Scientist: The target is an acylphosphatase from Bacteroidota, or possibly one domain of it, and the binder is an antibody Fv. Where is the site?

Target: MIAYKIIVKGKVQGVFYRANTLQKAKSLKLNGTVCNLKNGDVLIIAEGLKKDLDELILWCKTGPRLAVVENVIVEDIKPQGFADFKITH

Starting Fv: VH: DVQLQESGPSLVKPSQTLSLTCSVTGDYVSVMSLSWIRKFPGNRLEYMGYVNLFDLPNYNPSLKSRISITRDTSKNQYYLDLNSVTTEDTATYYCANGNLKYWGQGTLVTVSA VL: DIVLTQSPATLSVTPGNSVSLSCRASQSVNENLHWYQQKSHESPRLLIKYVDERMSGIPSRFRGRGRGTRFRLSINSVETEDFGMYFCQQRNDDPETFGGGTKLEIK

Colleague: Mostly on the target's strands and adjoining loops, including the stretch from E75 to F82, plus helix residues K50 and D54. Numbering is sequential along each chain, with HC and LC marking the antibody's heavy and light chains. All binding verdicts rest on predicted structures, so contacts and outcomes alike are computed, not measured.

Scientist: How would you describe the impact of HC Y50K with LC D94P?

Colleague: Strongly negative, the predictions say, with no reliable pose. Originally, the tyrosine lies against target K78 and the aspartate forms a salt bridge with it. Adding a positive charge while removing a negative one plausibly repels that lysine.

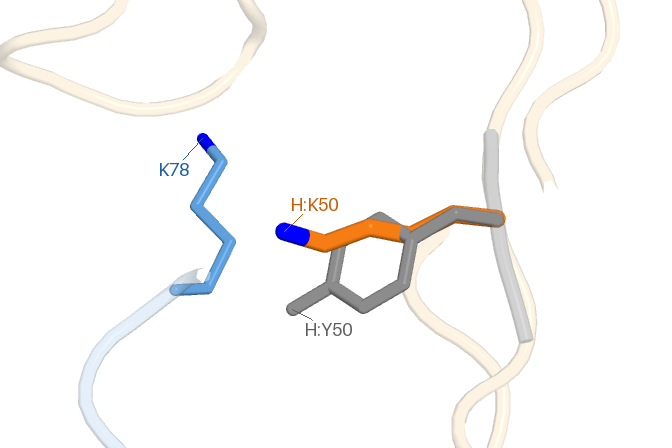
HC Y50K, laid onto the earlier pose near target K78, with the old side chain gray, the new one orange and target residues blue. Each close-up shows one of several predicted models, with close polar atoms joined by dashes; a bond that most other predictions lack is treated as absent in the text.

Scientist: Is the HC L53I variant worse at binding than the starting design?

Colleague: No, it is predicted to be equivalent. Leucine grazes target K5, I45 and I77, while isoleucine settles against I45. That small hydrophobic rearrangement isn't kept.

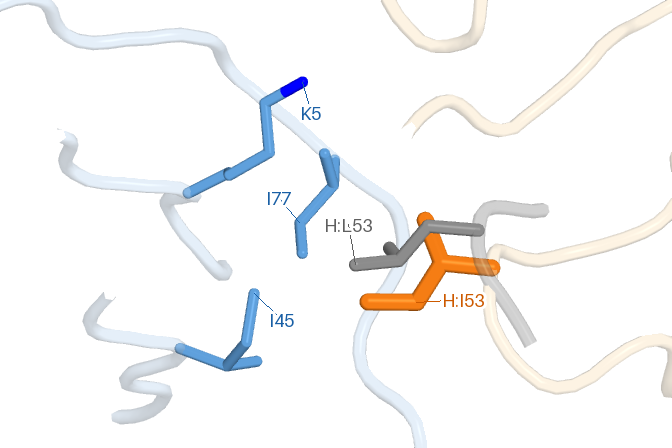
HC L53I with target K5, I45 and I77.

Scientist: Is HC Y28R with HC F54L going to bind worse?

Colleague: Yes, far worse in the prediction, which finds no dependable pose. HC Y28 lies against target I7, K9, L37, D41 and I73, hydrogen bonding to K9 and D41, while HC F54 rests on Q80 and F82. Both rings go at once, so either loss could be responsible.

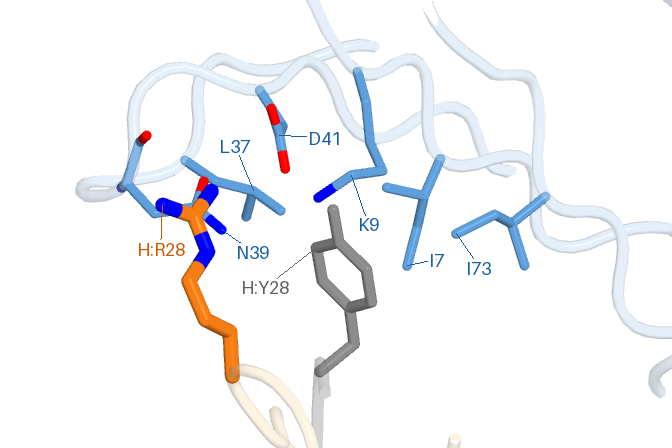
HC Y28R, laid onto the earlier pose, with target I7, K9, L37, D41 and I73.

Scientist: What is the impact of HC N97S with LC Y50I?

Colleague: Very negative, as modelled, and the placement becomes uncertain. HC N97 only brushes target E75, but LC Y50 contacts target I2, K50 and D76 and hydrogen bonds to D76. Isoleucine cannot make that bond, a plausible but unisolated cause.

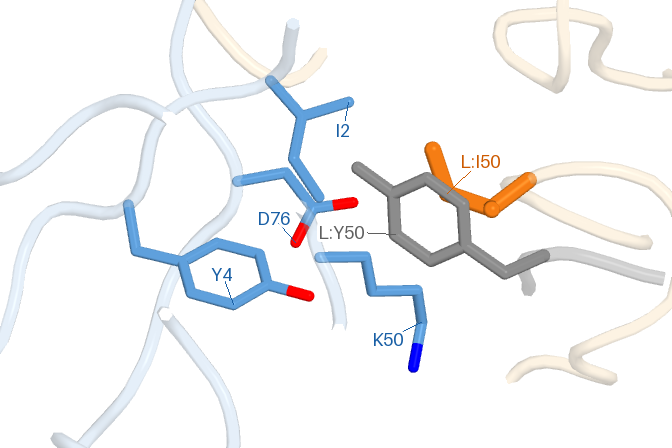
LC Y50I with target I2, Y4, K50 and D76.

Scientist: Is HC G98L a worse binder?

Colleague: Yes, it is predicted to be much worse, with no trustworthy pose. The glycine's backbone hydrogen bonds to target E75, and such a close approach may leave no room for leucine.

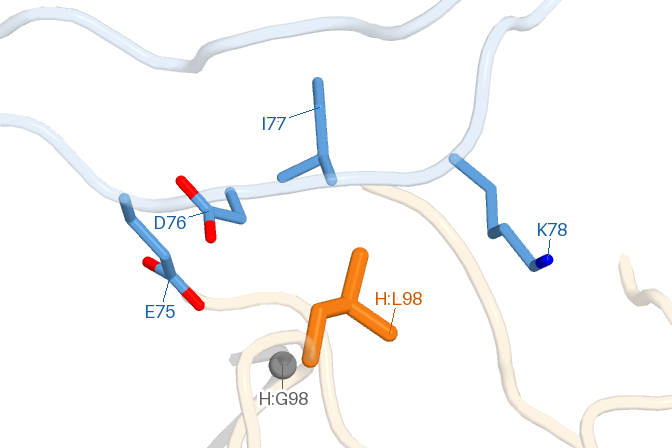
HC G98L beside target E75 through K78.

Scientist: Will HC F54V bind worse?

Colleague: Yes, far worse by prediction, and the complex is poorly defined. Valine is hydrophobic too, but probably too short to replace the ring against target Q80 and F82.

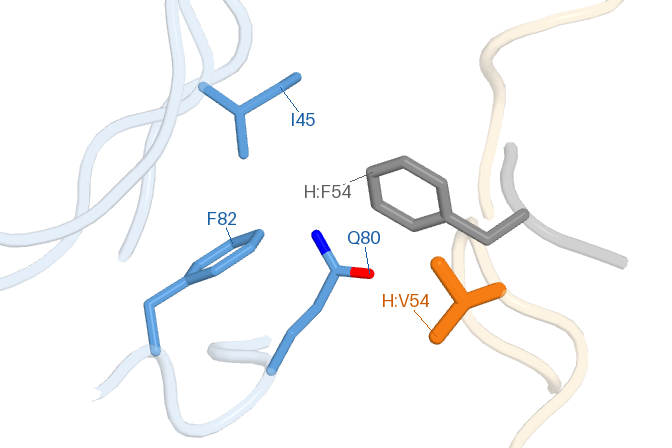
HC F54V with target I45, Q80 and F82.

Scientist: How would you describe the effect of HC G98W?

Colleague: Heavily negative in the model, with no convincing pose. Tryptophan is bulkier still than leucine, supporting the idea of limited space where the backbone meets target E75.

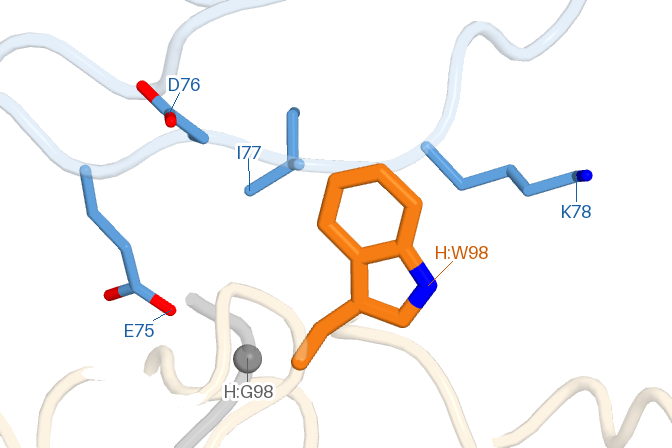
HC G98W beside target E75 through K78.

Scientist: Is HC Y28S with LC E53D worse at binding?

Colleague: Yes, predicted to be far worse, without a settled pose. Serine gives up the ring's broad contact around target I7 and L37. Aspartate keeps the charge of LC E53 but shortens its reach toward target K50, its salt bridge partner. This pair can't separate those effects.

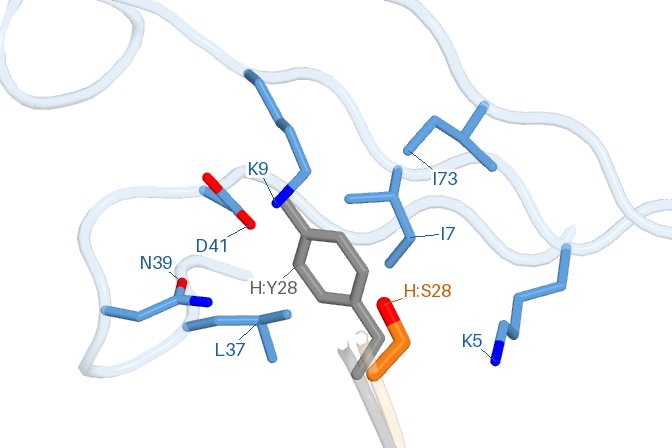
HC Y28S with target K5, I7, K9, L37, D41 and I73.

Scientist: Is LC Y50R going to bind worse?

Colleague: No, about equally, according to the prediction. Arginine trades tyrosine's packing and hydrogen bond for a salt bridge with target D76. HC F54 gains contact with target I45, while HC Y28 loses packing against K9, D41 and I73. The changes seem to cancel, and the starting design stays.

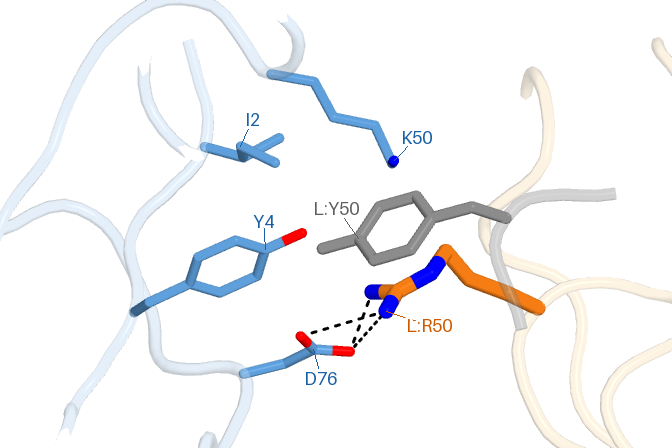
LC Y50R with target I2, Y4, K50 and D76.

Scientist: What impact do HC Y28K and HC L53W have together?

Colleague: A large negative one is predicted, with no credible pose. Lysine replaces the ring with a positive charge near target K9, and tryptophan may crowd the spot by I45 that leucine only skims. Either could hurt.

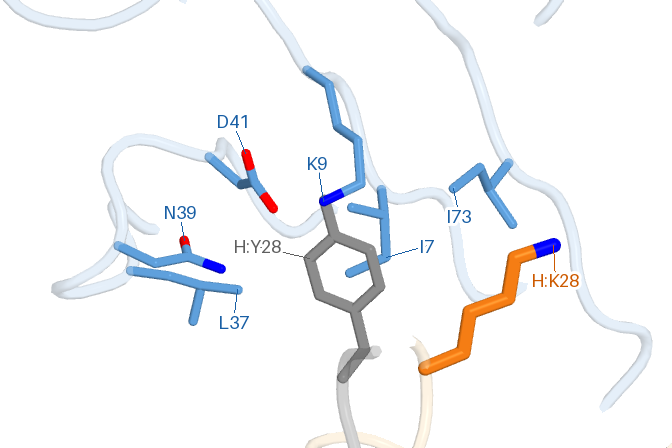
HC Y28K with target I7, K9, L37, D41 and I73.

Scientist: Is HC Y28S alone a worse binder?

Colleague: Yes, far worse as computed, and the pose is again unreliable. So this swap is damaging without LC E53D. Serine has a hydroxyl, but presumably can neither reach target K9 and D41 nor cover the hydrophobic residues nearby.

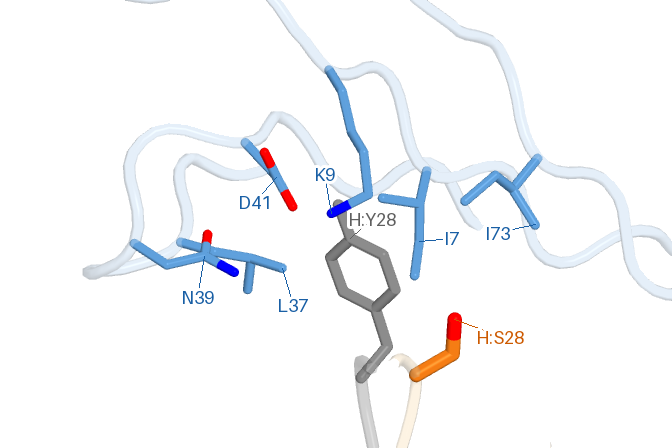
HC Y28S with target I7, K9, L37, D41 and I73.

Scientist: Will HC L53M with HC G98S bind worse?

Colleague: No, it is predicted to bind better, and becomes the best design so far. Serine keeps the backbone bond to target E75, adds hydrogen bonds to E75 and the D76 backbone, and packs against I77. HC N99 also gains a bond to D76. Methionine only grazes target K5, L43 and I45. The contacts point to serine, small enough to fit and polar enough to bond, though neither swap is isolated.

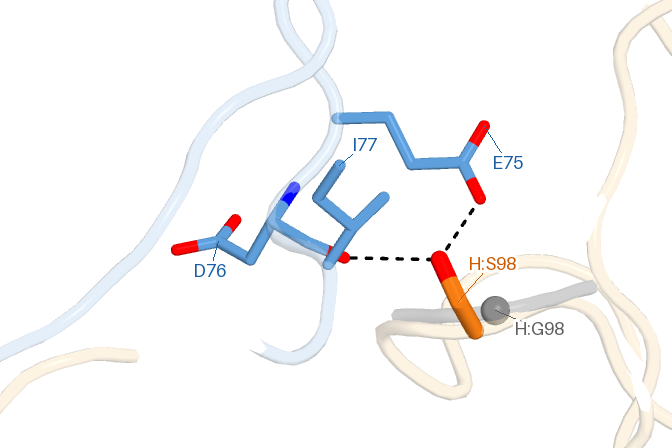
HC G98S with target E75, D76 and I77.

Scientist: Building on that, how would you describe the impact of HC V31F with HC L34N?

Colleague: Sharply negative, the model suggests. Phenylalanine keeps valine's contact with target L43 and adds L37, but the backbone bond to K5 goes. The pose shifts: HC D27 pairs with target K5 and HC M53 meets Q80, while HC Y28 loses I7, L37 and its bond to K9. The new ring may displace that tyrosine. HC position 34 has no steady target contact either way, but could act indirectly.

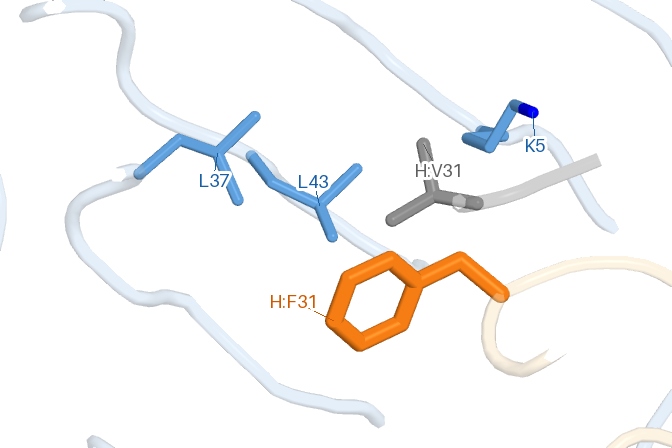
HC V31F with target K5, L37 and L43.

Scientist: Is HC F54Y with HC N99S worse than the best design so far?

Colleague: No, it is predicted to be better, and both swaps carry forward. Serine stays against target D76, replacing asparagine's hydrogen bond with one between the two backbones. Tyrosine keeps Q80 but loses F82, and HC S98 drops its extra bond to E75. Backbone pairing may outweigh those losses, but the credit can't be assigned.

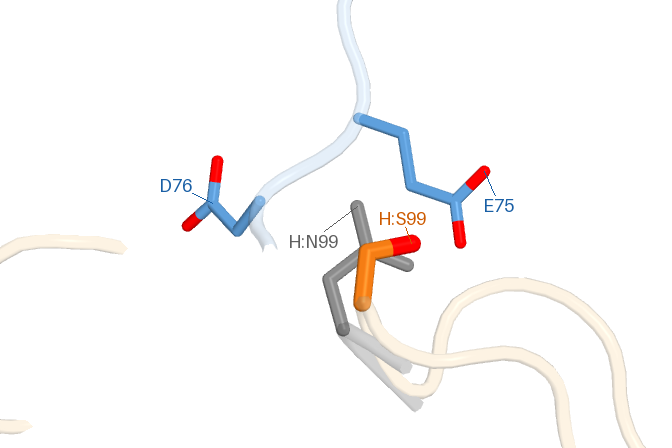
HC N99S with target E75 and D76.

Scientist: Is HC Y50Q going to bind worse?

Colleague: No, better in the prediction, making it the best design so far. Glutamine lies against target K78 as tyrosine does, while HC Y54 regains F82, HC L56 meets Q80 and HC N58 meets K78. A slimmer side chain may let this loop settle closer, without the positive charge lysine brings.

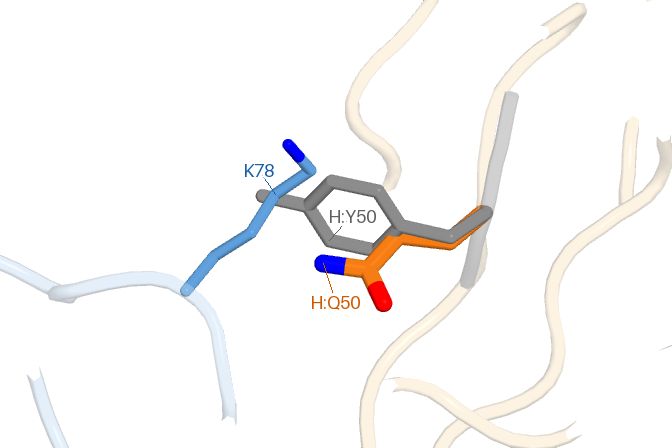
HC Y50Q with target K78.

Scientist: What is the effect of LC Y50N with LC D94N?

Colleague: Strongly negative, as predicted. LC N50 loses the tyrosine's contact with target I2 and its bond to D76, only brushing K50 and D76. LC N94 reduces the salt bridge with target K78 to a hydrogen bond. HC S99 gains a backbone bond to E75, apparently too little to compensate.

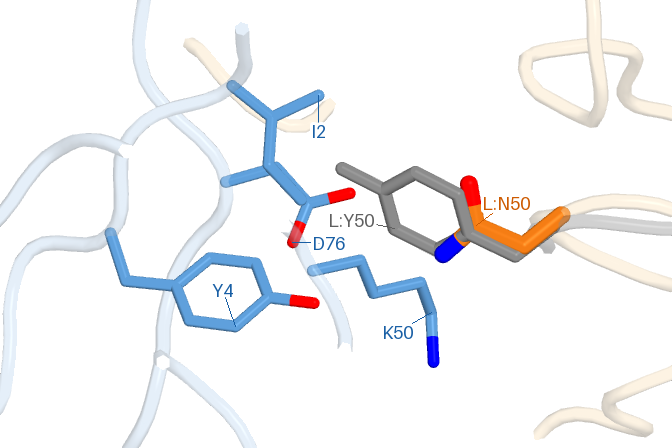
LC Y50N with target I2, Y4, K50 and D76.

Scientist: Is HC N58K with LC N32L worse at binding?

Colleague: Yes, far worse in the model, with no clear pose. HC N58 lies against target K78, so lysine there could be repelled. LC N32 hardly meets target I2, and the contacts don't reveal what leucine does.

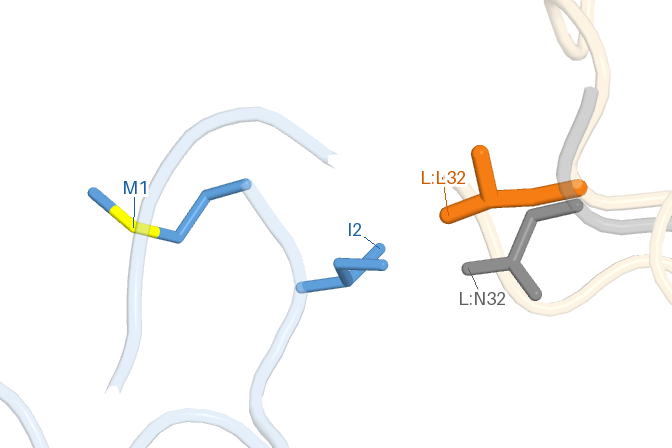
LC N32L with target M1 and I2.

Scientist: Which design comes out best overall?

Colleague: The one carrying HC Y50Q, L53M, F54Y, G98S and N99S, with LC unchanged. Its modelled interface is confident, and its predicted binding is far better than the start's.

Final Fv: VH: DVQLQESGPSLVKPSQTLSLTCSVTGDYVSVMSLSWIRKFPGNRLEYMGQVNMYDLPNYNPSLKSRISITRDTSKNQYYLDLNSVTTEDTATYYCANSSLKYWGQGTLVTVSA VL: DIVLTQSPATLSVTPGNSVSLSCRASQSVNENLHWYQQKSHESPRLLIKYVDERMSGIPSRFRGRGRGTRFRLSINSVETEDFGMYFCQQRNDDPETFGGGTKLEIK

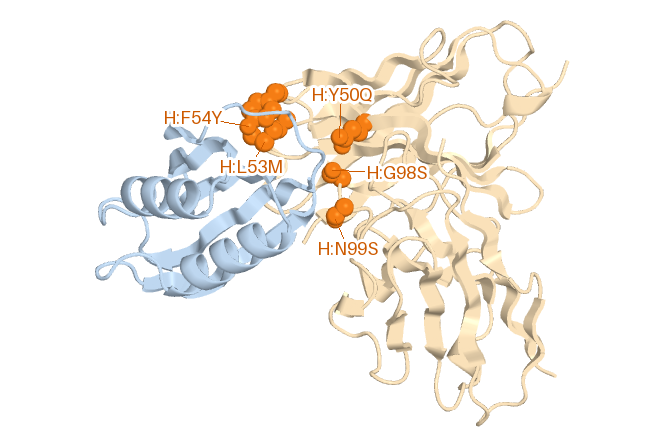
The final complex, with the target pale blue, the binder pale orange and side chains that differ from the start as orange spheres.

Scientist: So what does this target want from a binder?

Colleague: The predictions favor aromatic rings at two places: tyrosine at HC 28, over target I7 and L37 and bonding to K9 and D41, and phenylalanine or tyrosine at HC 54, against Q80 and F82. Between them, HC V31 holds a backbone bond to target K5.

Along target E75 to I77, they favor small polar residues, with serines at HC 98 and 99 bonding largely through backbones. Target K78 suits acidic LC D94 and E96, flanked by neutral HC Q50 and N58. Target D76 pairs with LC K49 and a long hydrogen bond donor at LC 50, tyrosine or arginine, while LC E53 pairs with target K50.

They disfavor bulk at HC 98 and small replacements for the rings at HC 28 and 54. On weaker evidence from paired swaps, they also argue against enlarging HC 31, shortening LC 50, and adding positive charge or removing negative charge near target K78.